# Fitting a nanobody to UPF0102 protein C5Y83_22450

The nanobody covers a patch of strands, flanking helices and loops on its target, UPF0102 protein C5Y83_22450 from Pirellulaceae. The surface mixes hydrophobic side chains with polar and charged ones.

Target sequence: MRDWLRAWRKPKSLGERGEAFACRYLKKKAYTIIAWQDRSRLGEIDIIAVQERTIVFVEVKTRTADEKGAPDEAVDRDKQERLTRAALGYMRKHDLLGSCQARFDVISIVWPKGAKTPEVRHFENAFEPTGQFQMFS

Starting nanobody: EVQLVESGGGVVQPGGSLRLSCAASGSISSFVILAWYRQAPGKQRELVALISKGGRTNSADSVKGRFTISRVNAKDTVYLQMNSLRPEDTALYYCYMLQSADFELDDYWGQGTLVTVSS

Predicted structure:
């Protein structure tokens, strides 16, 4: 009992809670999650899923209701480039380059302090990939 | 169309072992991802273990060290070796295979094999 409870003593960060919620949300929409928090030398991808013959690379943005910022779906150019390189690396590693459709989605989560459930918005094709990636979509 | 048939499920006591098999109707060497998922009553289907075409594996934290996914291309079969089974491993286990061809992804699911862990 106590050993089992030790795994639960570390609170999840807001970002980790958001990513877990996004996975559950995508499963309800019939996405198949094939990886999450996929780290490589080229970067980290929050969620990788398959939906309707397409590989979907998902960026999760989580914030409280007190945060101000850019539009929900916005991903700055540097982050877009890193995500594009990481996605190409993933696709090369798994022999997916030039052989399937791919896209980038953003899931925006607003989780007010103390709320049991967040507000979620899902933006499909939230940004276009750069360079080489476009040749494969 | 590729068909997947799971076998090896059953009833086992806590601490026991089972080996699940998933036989494909065609060559698995062309599949880019082979995986096992499970669904317990009232829960969403979750990834248990995954093996890529290159042989890299990944497992859910809840089964790490206890479950091992493997593939034998000569038999067109993927396996899940399940050791140190616990009651919370009780679920319907599904084979999943992802194929990439002709600029499309095709995924295939088995019908599932039931694993029950109870004393």
């Amino acid at each position: 009992m106590r050993d089992w409870l030790r795994a639960w003593r570390k609170p999840k960060s807001l970002g980790e809670r958001g990513e877990a919620f996004a996975c559950r949300y995508l499963k309800k929409k019939a996405y198949t999650i094939i990886a999450w928090q996929d780290r490589s030398r080229l970067g980290e991808i929050d969620i990788i899923a398959v939906q309707e013959r397409t590989i979907v690379f998902v960026e999760v943005k989580t914030r409280t209701a007190d945060e101000k910022g850019a539009p929900d779906e916005a991903v700055d150019r540097d982050k877009q480039e890193r995500l594009t390189r990481a996605a190409l690396g993933y696709m090369r590693k798994h022999d997916l380059l030039g052989s399937c459709q791919a896209r980038f989605d953003v899931i925006s989560i607003v989780w007010p302090k103390g709320a049991k459930t967040p507000e979620v918005r899902h933006f499909e094709n939230a940004f276009e990939p750069t360079g080489q990636f476009q040749m494969f979509s | 169309e590729v068909q997947l048939v799971e076998s090896g499920g059953g009833v086992v006591q806590p601490g026991g072992s089972l080996r699940l098999s998933c036989a494909a109707s065609g060559s698995i060497s062309s599949f880019v991802i082979l995986a096992w998922y499970r669904q317990a009553p009232g829960k969403q289907r979750e990834l248990v273990a995954l093996i890529s075409k290159g042989g890299r594996t990944n497992s859910a934290d809840s089964v790490k060290g206890r479950f091992t996914i493997s593939r034998v291309n000569a038999k067109d079969t993927v396996y899940l070796q399940m050791n140190s089974l616990r009651p919370e491993d009780t679920a319907l286990y599904y084979c999943y295979m992802l194929q990439s061809a002709d600029f499309e992804l095709d995924d295939y699911w088995g019908q599932g094999t039931l694993v029950t862990v109870s004393s």

All structures and changes in binding here come from computation, not experiment. Numbering runs sequentially along each chain, without an antibody scheme. Every swap is in the binder, and each variant is built from and compared with the running best.

## 1. N58Y

Problem: Binder Asn58, in CDR2, has no lasting contact with the target. Does a larger, aromatic tyrosine help?

Solution: The swap is predicted to weaken binding and is dropped. The tyrosine only grazes target Trp36. Contacts appear elsewhere, including binder Leu47 against target Ile34, so the contacts do not explain the loss.

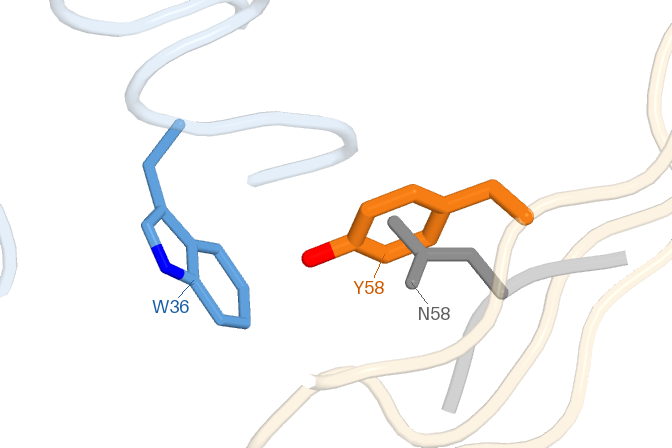
N58Y beside target Trp36, with the old side chain gray, the new one orange and the target blue. Here and below, any dashes link polar atoms that lie close in one sampled model; some don't hold up in repeat predictions, and the text doesn't count them.

## 2. D107E

Problem: In CDR3, binder Asp107 just reaches target Thr32 and Val50. What does an extra methylene do?

Solution: It is predicted to strengthen binding, and D107E joins the running best. Glu107 hydrogen-bonds to Thr32 and rests against Val50, probably because it carries the same charge farther. Binder Phe103 also gains a backbone hydrogen bond with target Gln101.

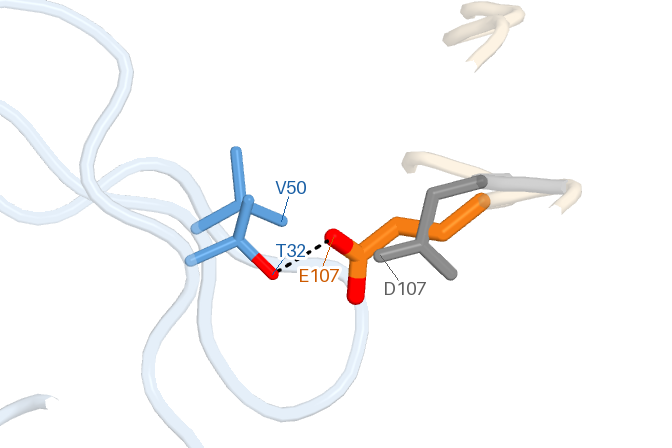
D107E with target Thr32 and Val50.

## 3. Y96F+L105E

Problem: In the binder's CDR3, Tyr96 leans on target Thr32, while Leu105 nestles among target Val50, Arg53, Thr54, Ile55 and Cys100, bonding backbone to backbone with Arg53. What if the first loses its hydroxyl and the second becomes acidic?

Solution: The pair is predicted to weaken binding greatly and is discarded. No reliable bound arrangement emerges. Burying a charge in a largely hydrophobic pocket is a likely cause, though neither swap is isolated.

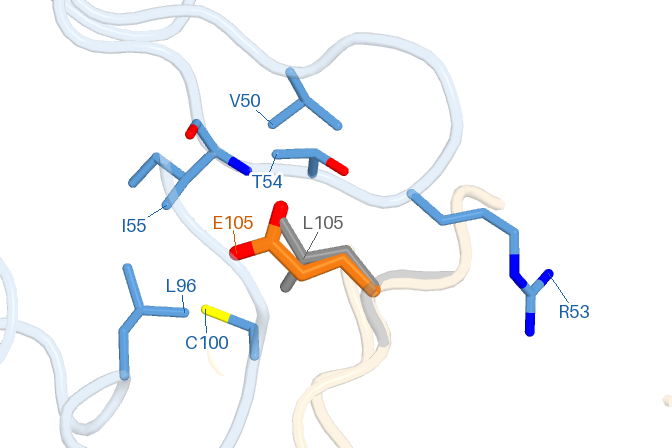
L105E laid onto the earlier pose, with target Val50, Arg53, Thr54, Ile55, Leu96 and Cys100.

## 4. A101G

Problem: Binder Ala101, in CDR3, brushes target Ser99. Does removing its methyl group matter?

Solution: Predicted binding stays about the same, so alanine remains. Glycine makes a backbone hydrogen bond with Ser99, perhaps offset by the cost of ordering a more flexible loop.

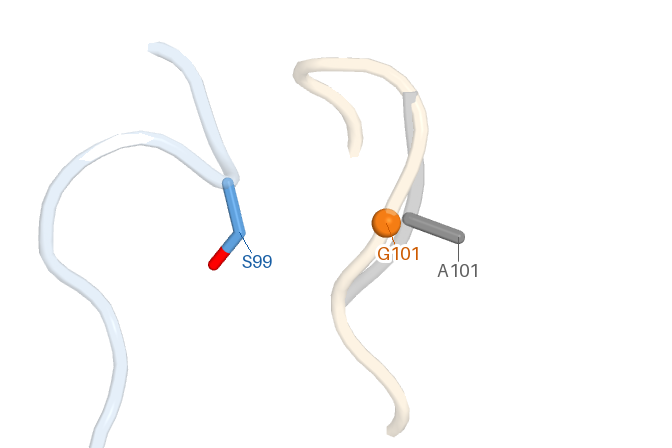
A101G next to target Ser99.

## 5. L50G+D106Y

Problem: Binder Leu50 (CDR2) lies against target Ile34, and binder Asp106 (CDR3) forms a salt bridge with target Arg53. How do glycine and tyrosine fare in their places?

Solution: Together they leave predicted binding much as it was, and neither is kept. Gly50 loses Ile34, which binder Tyr96 now touches, while Tyr106 lies along Arg53 and hydrogen-bonds to it. Gains and losses may cancel.

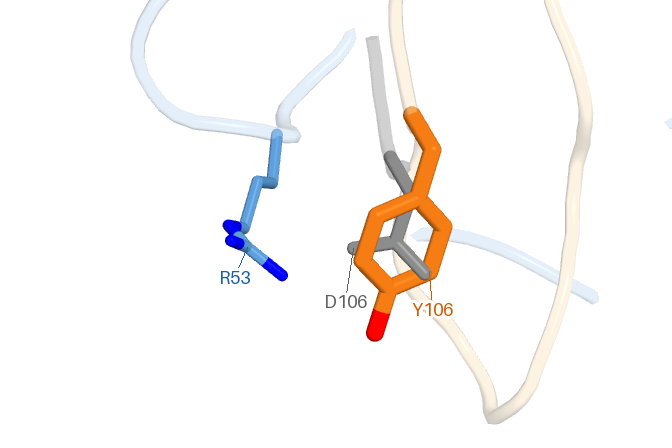
D106Y with target Arg53.

## 6. S52Y+G54R

Problem: In CDR2, binder Ser52 and Gly54 skim target His94 and Asp95, respectively. What happens when both grow?

Solution: This variant is predicted to strengthen binding and becomes the running best. Tyr52 settles against target Tyr90 and His94, hydrogen-bonding to Tyr90, and Arg54 makes a salt bridge with Asp95. Binder Ile33 also meets target Ile34. The longer side chains seem to span a gap with suitable chemistry, but their separate shares are unknown.

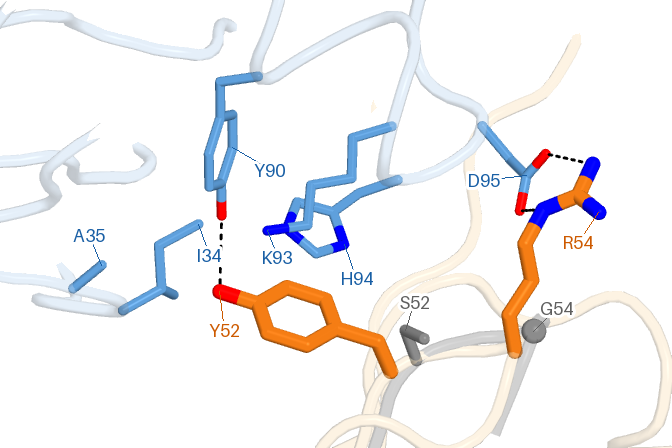
S52Y+G54R with target Ile34, Ala35, Tyr90, Lys93, His94 and Asp95.

## 7. I33E+R56E

Problem: Binder Ile33 (CDR1) touches target Ile34, and binder Arg56 (CDR2) sits against the similarly charged target Lys93. Does glutamate suit these positions?

Solution: The swaps are predicted to weaken binding sharply, and both are dropped. Glu56 forms a salt bridge with Lys93, but Glu33 holds a charge against hydrophobic Ile34. Binder Leu50 and Tyr52 also lose their packing against target Ile34 and Tyr90, respectively. These costs may outweigh the bridge, though neither swap can be blamed alone.

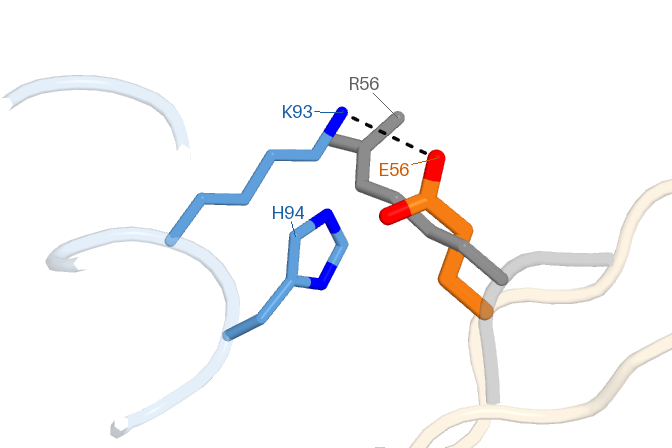
R56E near target Lys93 and His94.

## 8. Y96L

Problem: Binder Tyr96 rests on target Thr32. Can leucine replace the ring?

Solution: Little change in binding is predicted, and tyrosine stays. Leucine hardly reaches Thr32, and binder contacts shift elsewhere, suggesting that the ring's contact contributes little.

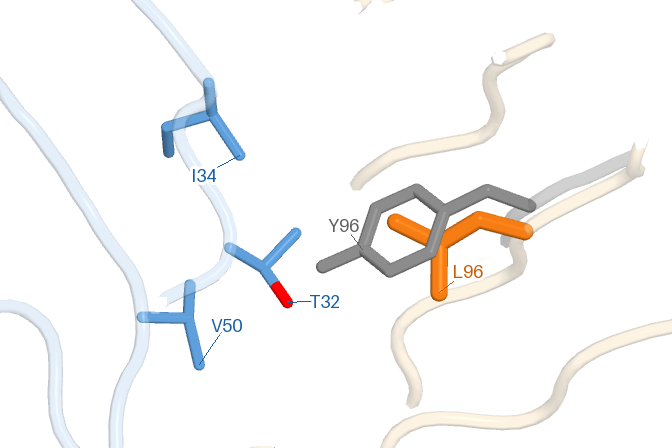
Y96L with target Thr32, Ile34 and Val50.

## 9. L50I

Problem: Binder Leu50 meets target Ile34. Does moving the side chain's branch point matter?

Solution: Predicted binding holds steady, and the running best stands. Isoleucine touches Ile34 only lightly, so a close fit here appears dispensable.

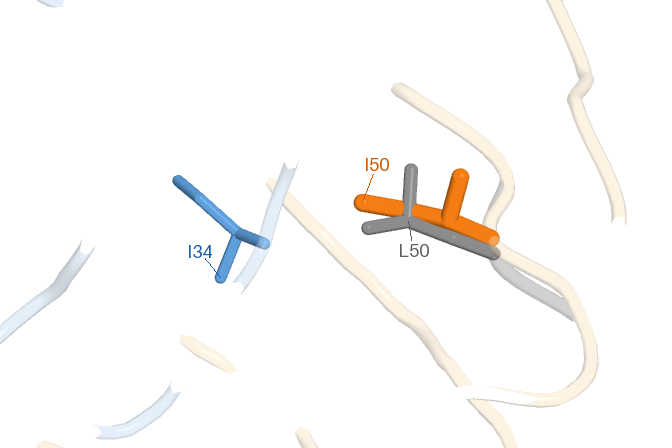
L50I beside target Ile34.

## 10. K53R

Problem: Binder Lys53, in CDR2, lies against target Asp95. What does arginine offer?

Solution: There is no clear predicted difference, so lysine stays. The arginine forms a salt bridge with Asp95, which may add little because binder Arg54 already pairs with that carboxylate.

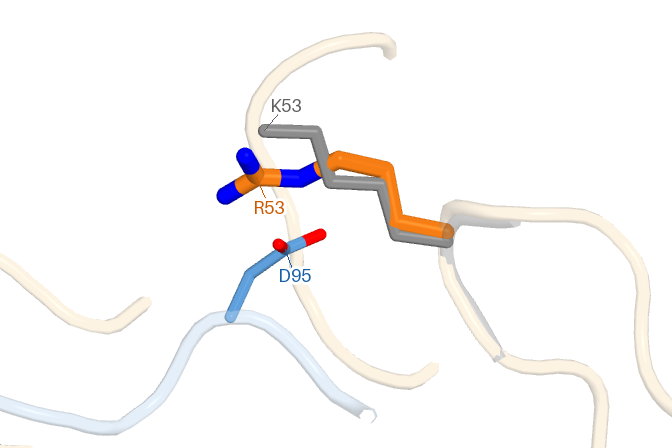
K53R with target Asp95.

## 11. L105N

Problem: Binder Leu105 fills the pocket lined by target Val50, Arg53, Thr54, Ile55 and Cys100. Can a neutral, polar residue of similar size serve?

Solution: Asparagine is predicted to weaken binding and is rejected. It keeps contact with Arg53 and Cys100 but loses the rest, along with the backbone bond to Arg53. As with the glutamate variant, the pocket seems to prefer a hydrophobic occupant.

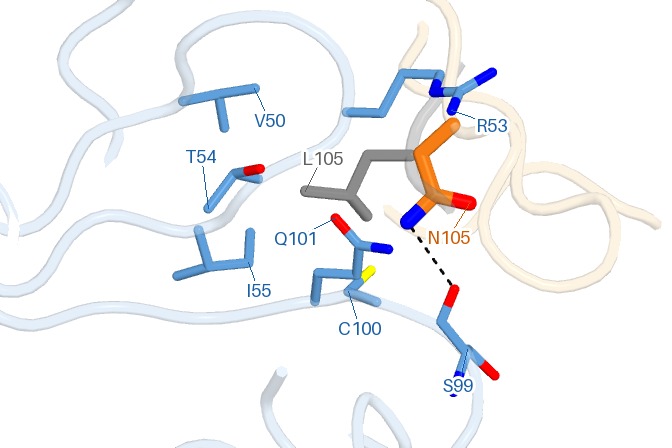
L105N among target Val50, Arg53, Thr54, Ile55, Ser99, Cys100 and Gln101.

## 12. R56Q+E104Y

Problem: Binder Arg56 adjoins target Lys93, while binder Glu104 (CDR3) has a salt bridge with target Arg53. What follows from removing both binder charges?

Solution: Binding is predicted to be similar, and neither swap is retained. Gln56 hydrogen-bonds to Lys93, and Tyr104 touches Arg53 without the bridge. Relieved repulsion may balance lost attraction, or both may be minor.

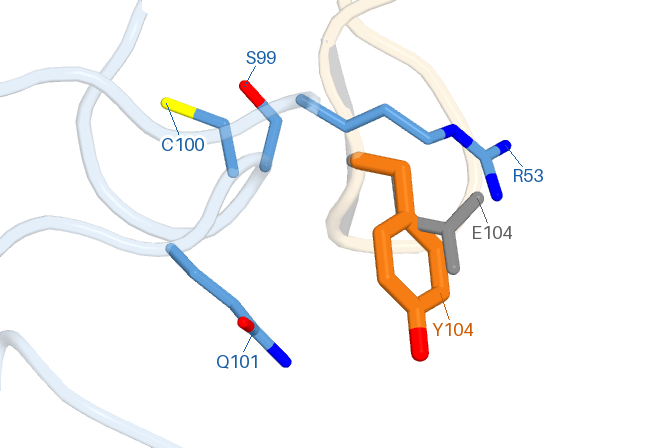
E104Y with target Arg53, Ser99, Cys100 and Gln101.

## 13. R56H

Problem: Binder Arg56 still sets its positive charge beside target Lys93. How does the mostly neutral histidine compare?

Solution: The two come out about level in predicted binding, so arginine stays. Histidine contacts target Lys93 and His94. The like charges apparently cost little, perhaps because water screens them.

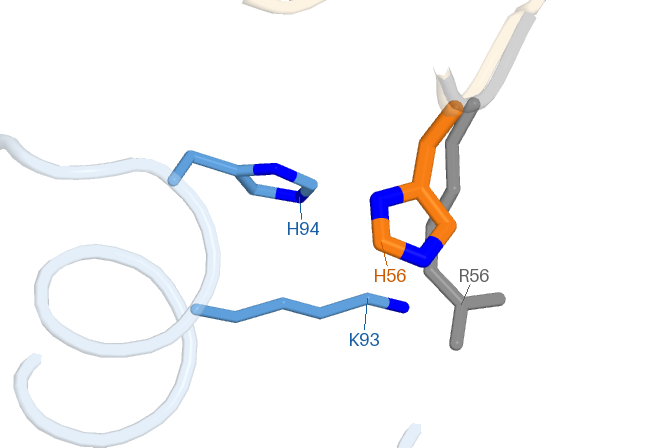
R56H beside target Lys93 and His94.

## 14. S100P

Problem: Binder Ser100, in CDR3, hydrogen-bonds to the backbone and side chain of target Ser99. What about proline, which cannot donate such bonds?

Solution: Predicted binding scarcely moves, and serine is retained. Proline rests against Ser99, while binder Phe103 trades its backbone bond to Ser99 for contact with target Cys100 and Gln101. Packing may compensate for the lost bonds.

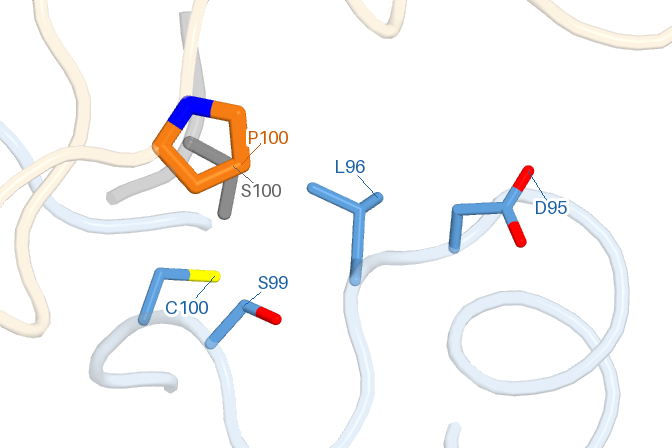
S100P with target Asp95, Leu96, Ser99 and Cys100.

## 15. R56L+D106N

Problem: Binder Arg56 touches target Lys93, and binder Asp106 pairs with target Arg53. How do uncharged leucine and asparagine do?

Solution: They are predicted to leave binding essentially unchanged and are not carried forward. Leu56 grazes target Lys93 and His94, and Asn106 hydrogen-bonds to Arg53. As with tyrosine at 106, a neutral partner may be enough.

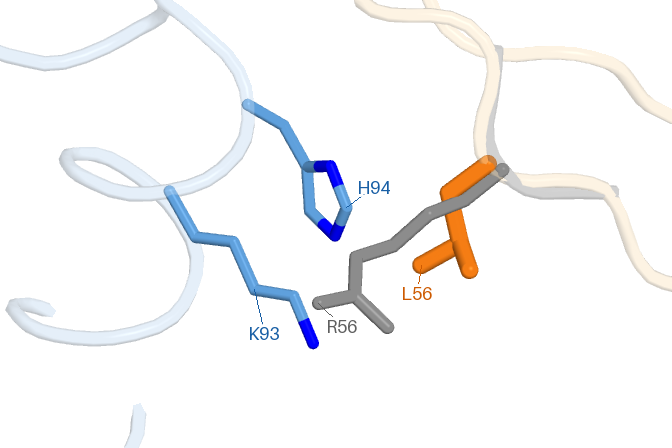
R56L near target Lys93 and His94.

## 16. Y96N+S100T

Problem: Binder Tyr96 contacts target Thr32, and binder Ser100 hydrogen-bonds to target Ser99. What if the first shrinks and the second gains a methyl?

Solution: No appreciable change in binding is predicted, and the running best stands. Asn96 loses steady contact, and binder Leu98 slips off target Val50. Thr100 meets target Ser99 and Cys100, and binder Phe103 trades contacts as it does with proline, possibly making up the difference.

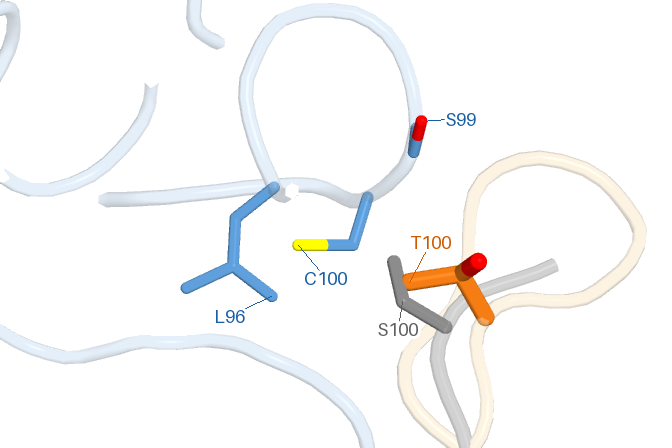
S100T with target Leu96, Ser99 and Cys100.

## 17. L98G+A101L

Problem: In CDR3, binder Leu98 sits against target Val50, and binder Ala101 brushes target Ser99. Can the bulk move from one position to the other?

Solution: The move is predicted to weaken binding severely and is discarded. The variant cannot be placed reliably on the target. Gly98 may deprive the loop of support, or Leu101 may crowd the interface; the pair does not distinguish these.

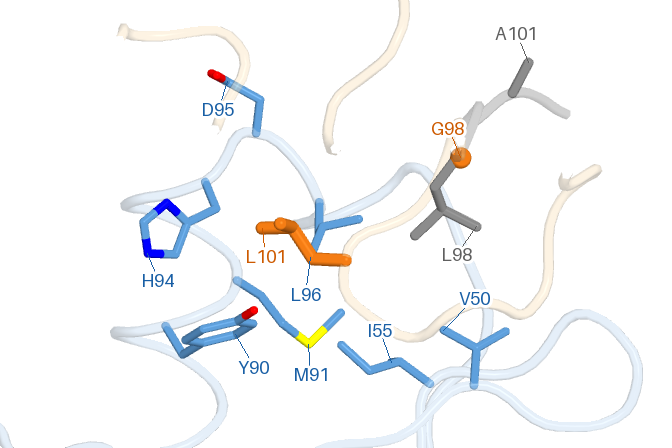
L98G+A101L laid onto the earlier pose, with target Val50, Ile55, Tyr90, Met91, His94, Asp95 and Leu96.

## What this target wants

The overall best design carries S52Y+G54R+D107E and is predicted to bind far more strongly than the start, with a confidently modelled interface.

Final nanobody: EVQLVESGGGVVQPGGSLRLSCAASGSISSFVILAWYRQAPGKQRELVALIYKRGRTNSADSVKGRFTISRVNAKDTVYLQMNSLRPEDTALYYCYMLQSADFELDEYWGQGTLVTVSS

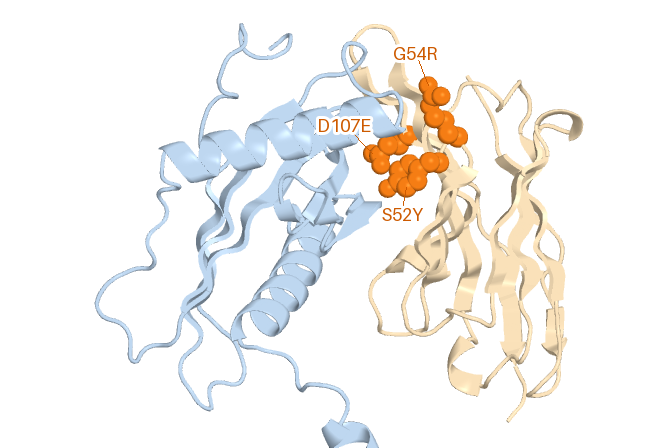
The final complex, with the target pale blue, the binder pale orange and the side chains of S52Y+G54R+D107E as orange spheres.

In the binder's CDR3, the predictions favor hydrophobic Leu105 in the pocket around target Val50 and Ile55, and a glutamate at 107 long enough to reach target Thr32. In CDR2, they favor aromatic Tyr52 together with positive Arg54, facing target Tyr90, His94 and Asp95. Binder framework residues Tyr37, Gln44 and Trp109 also make contacts, though no swap tests them.

Binder positions 50, 53, 96, 100, 104 and 106 tolerate some substitution without predicted gain, as does 56 with neutral residues, so an added salt bridge or hydrogen bond does not guarantee progress. The predictions argue against polar or charged side chains at binder position 105, tyrosine at 58, and the combinations I33E+R56E and L98G+A101L.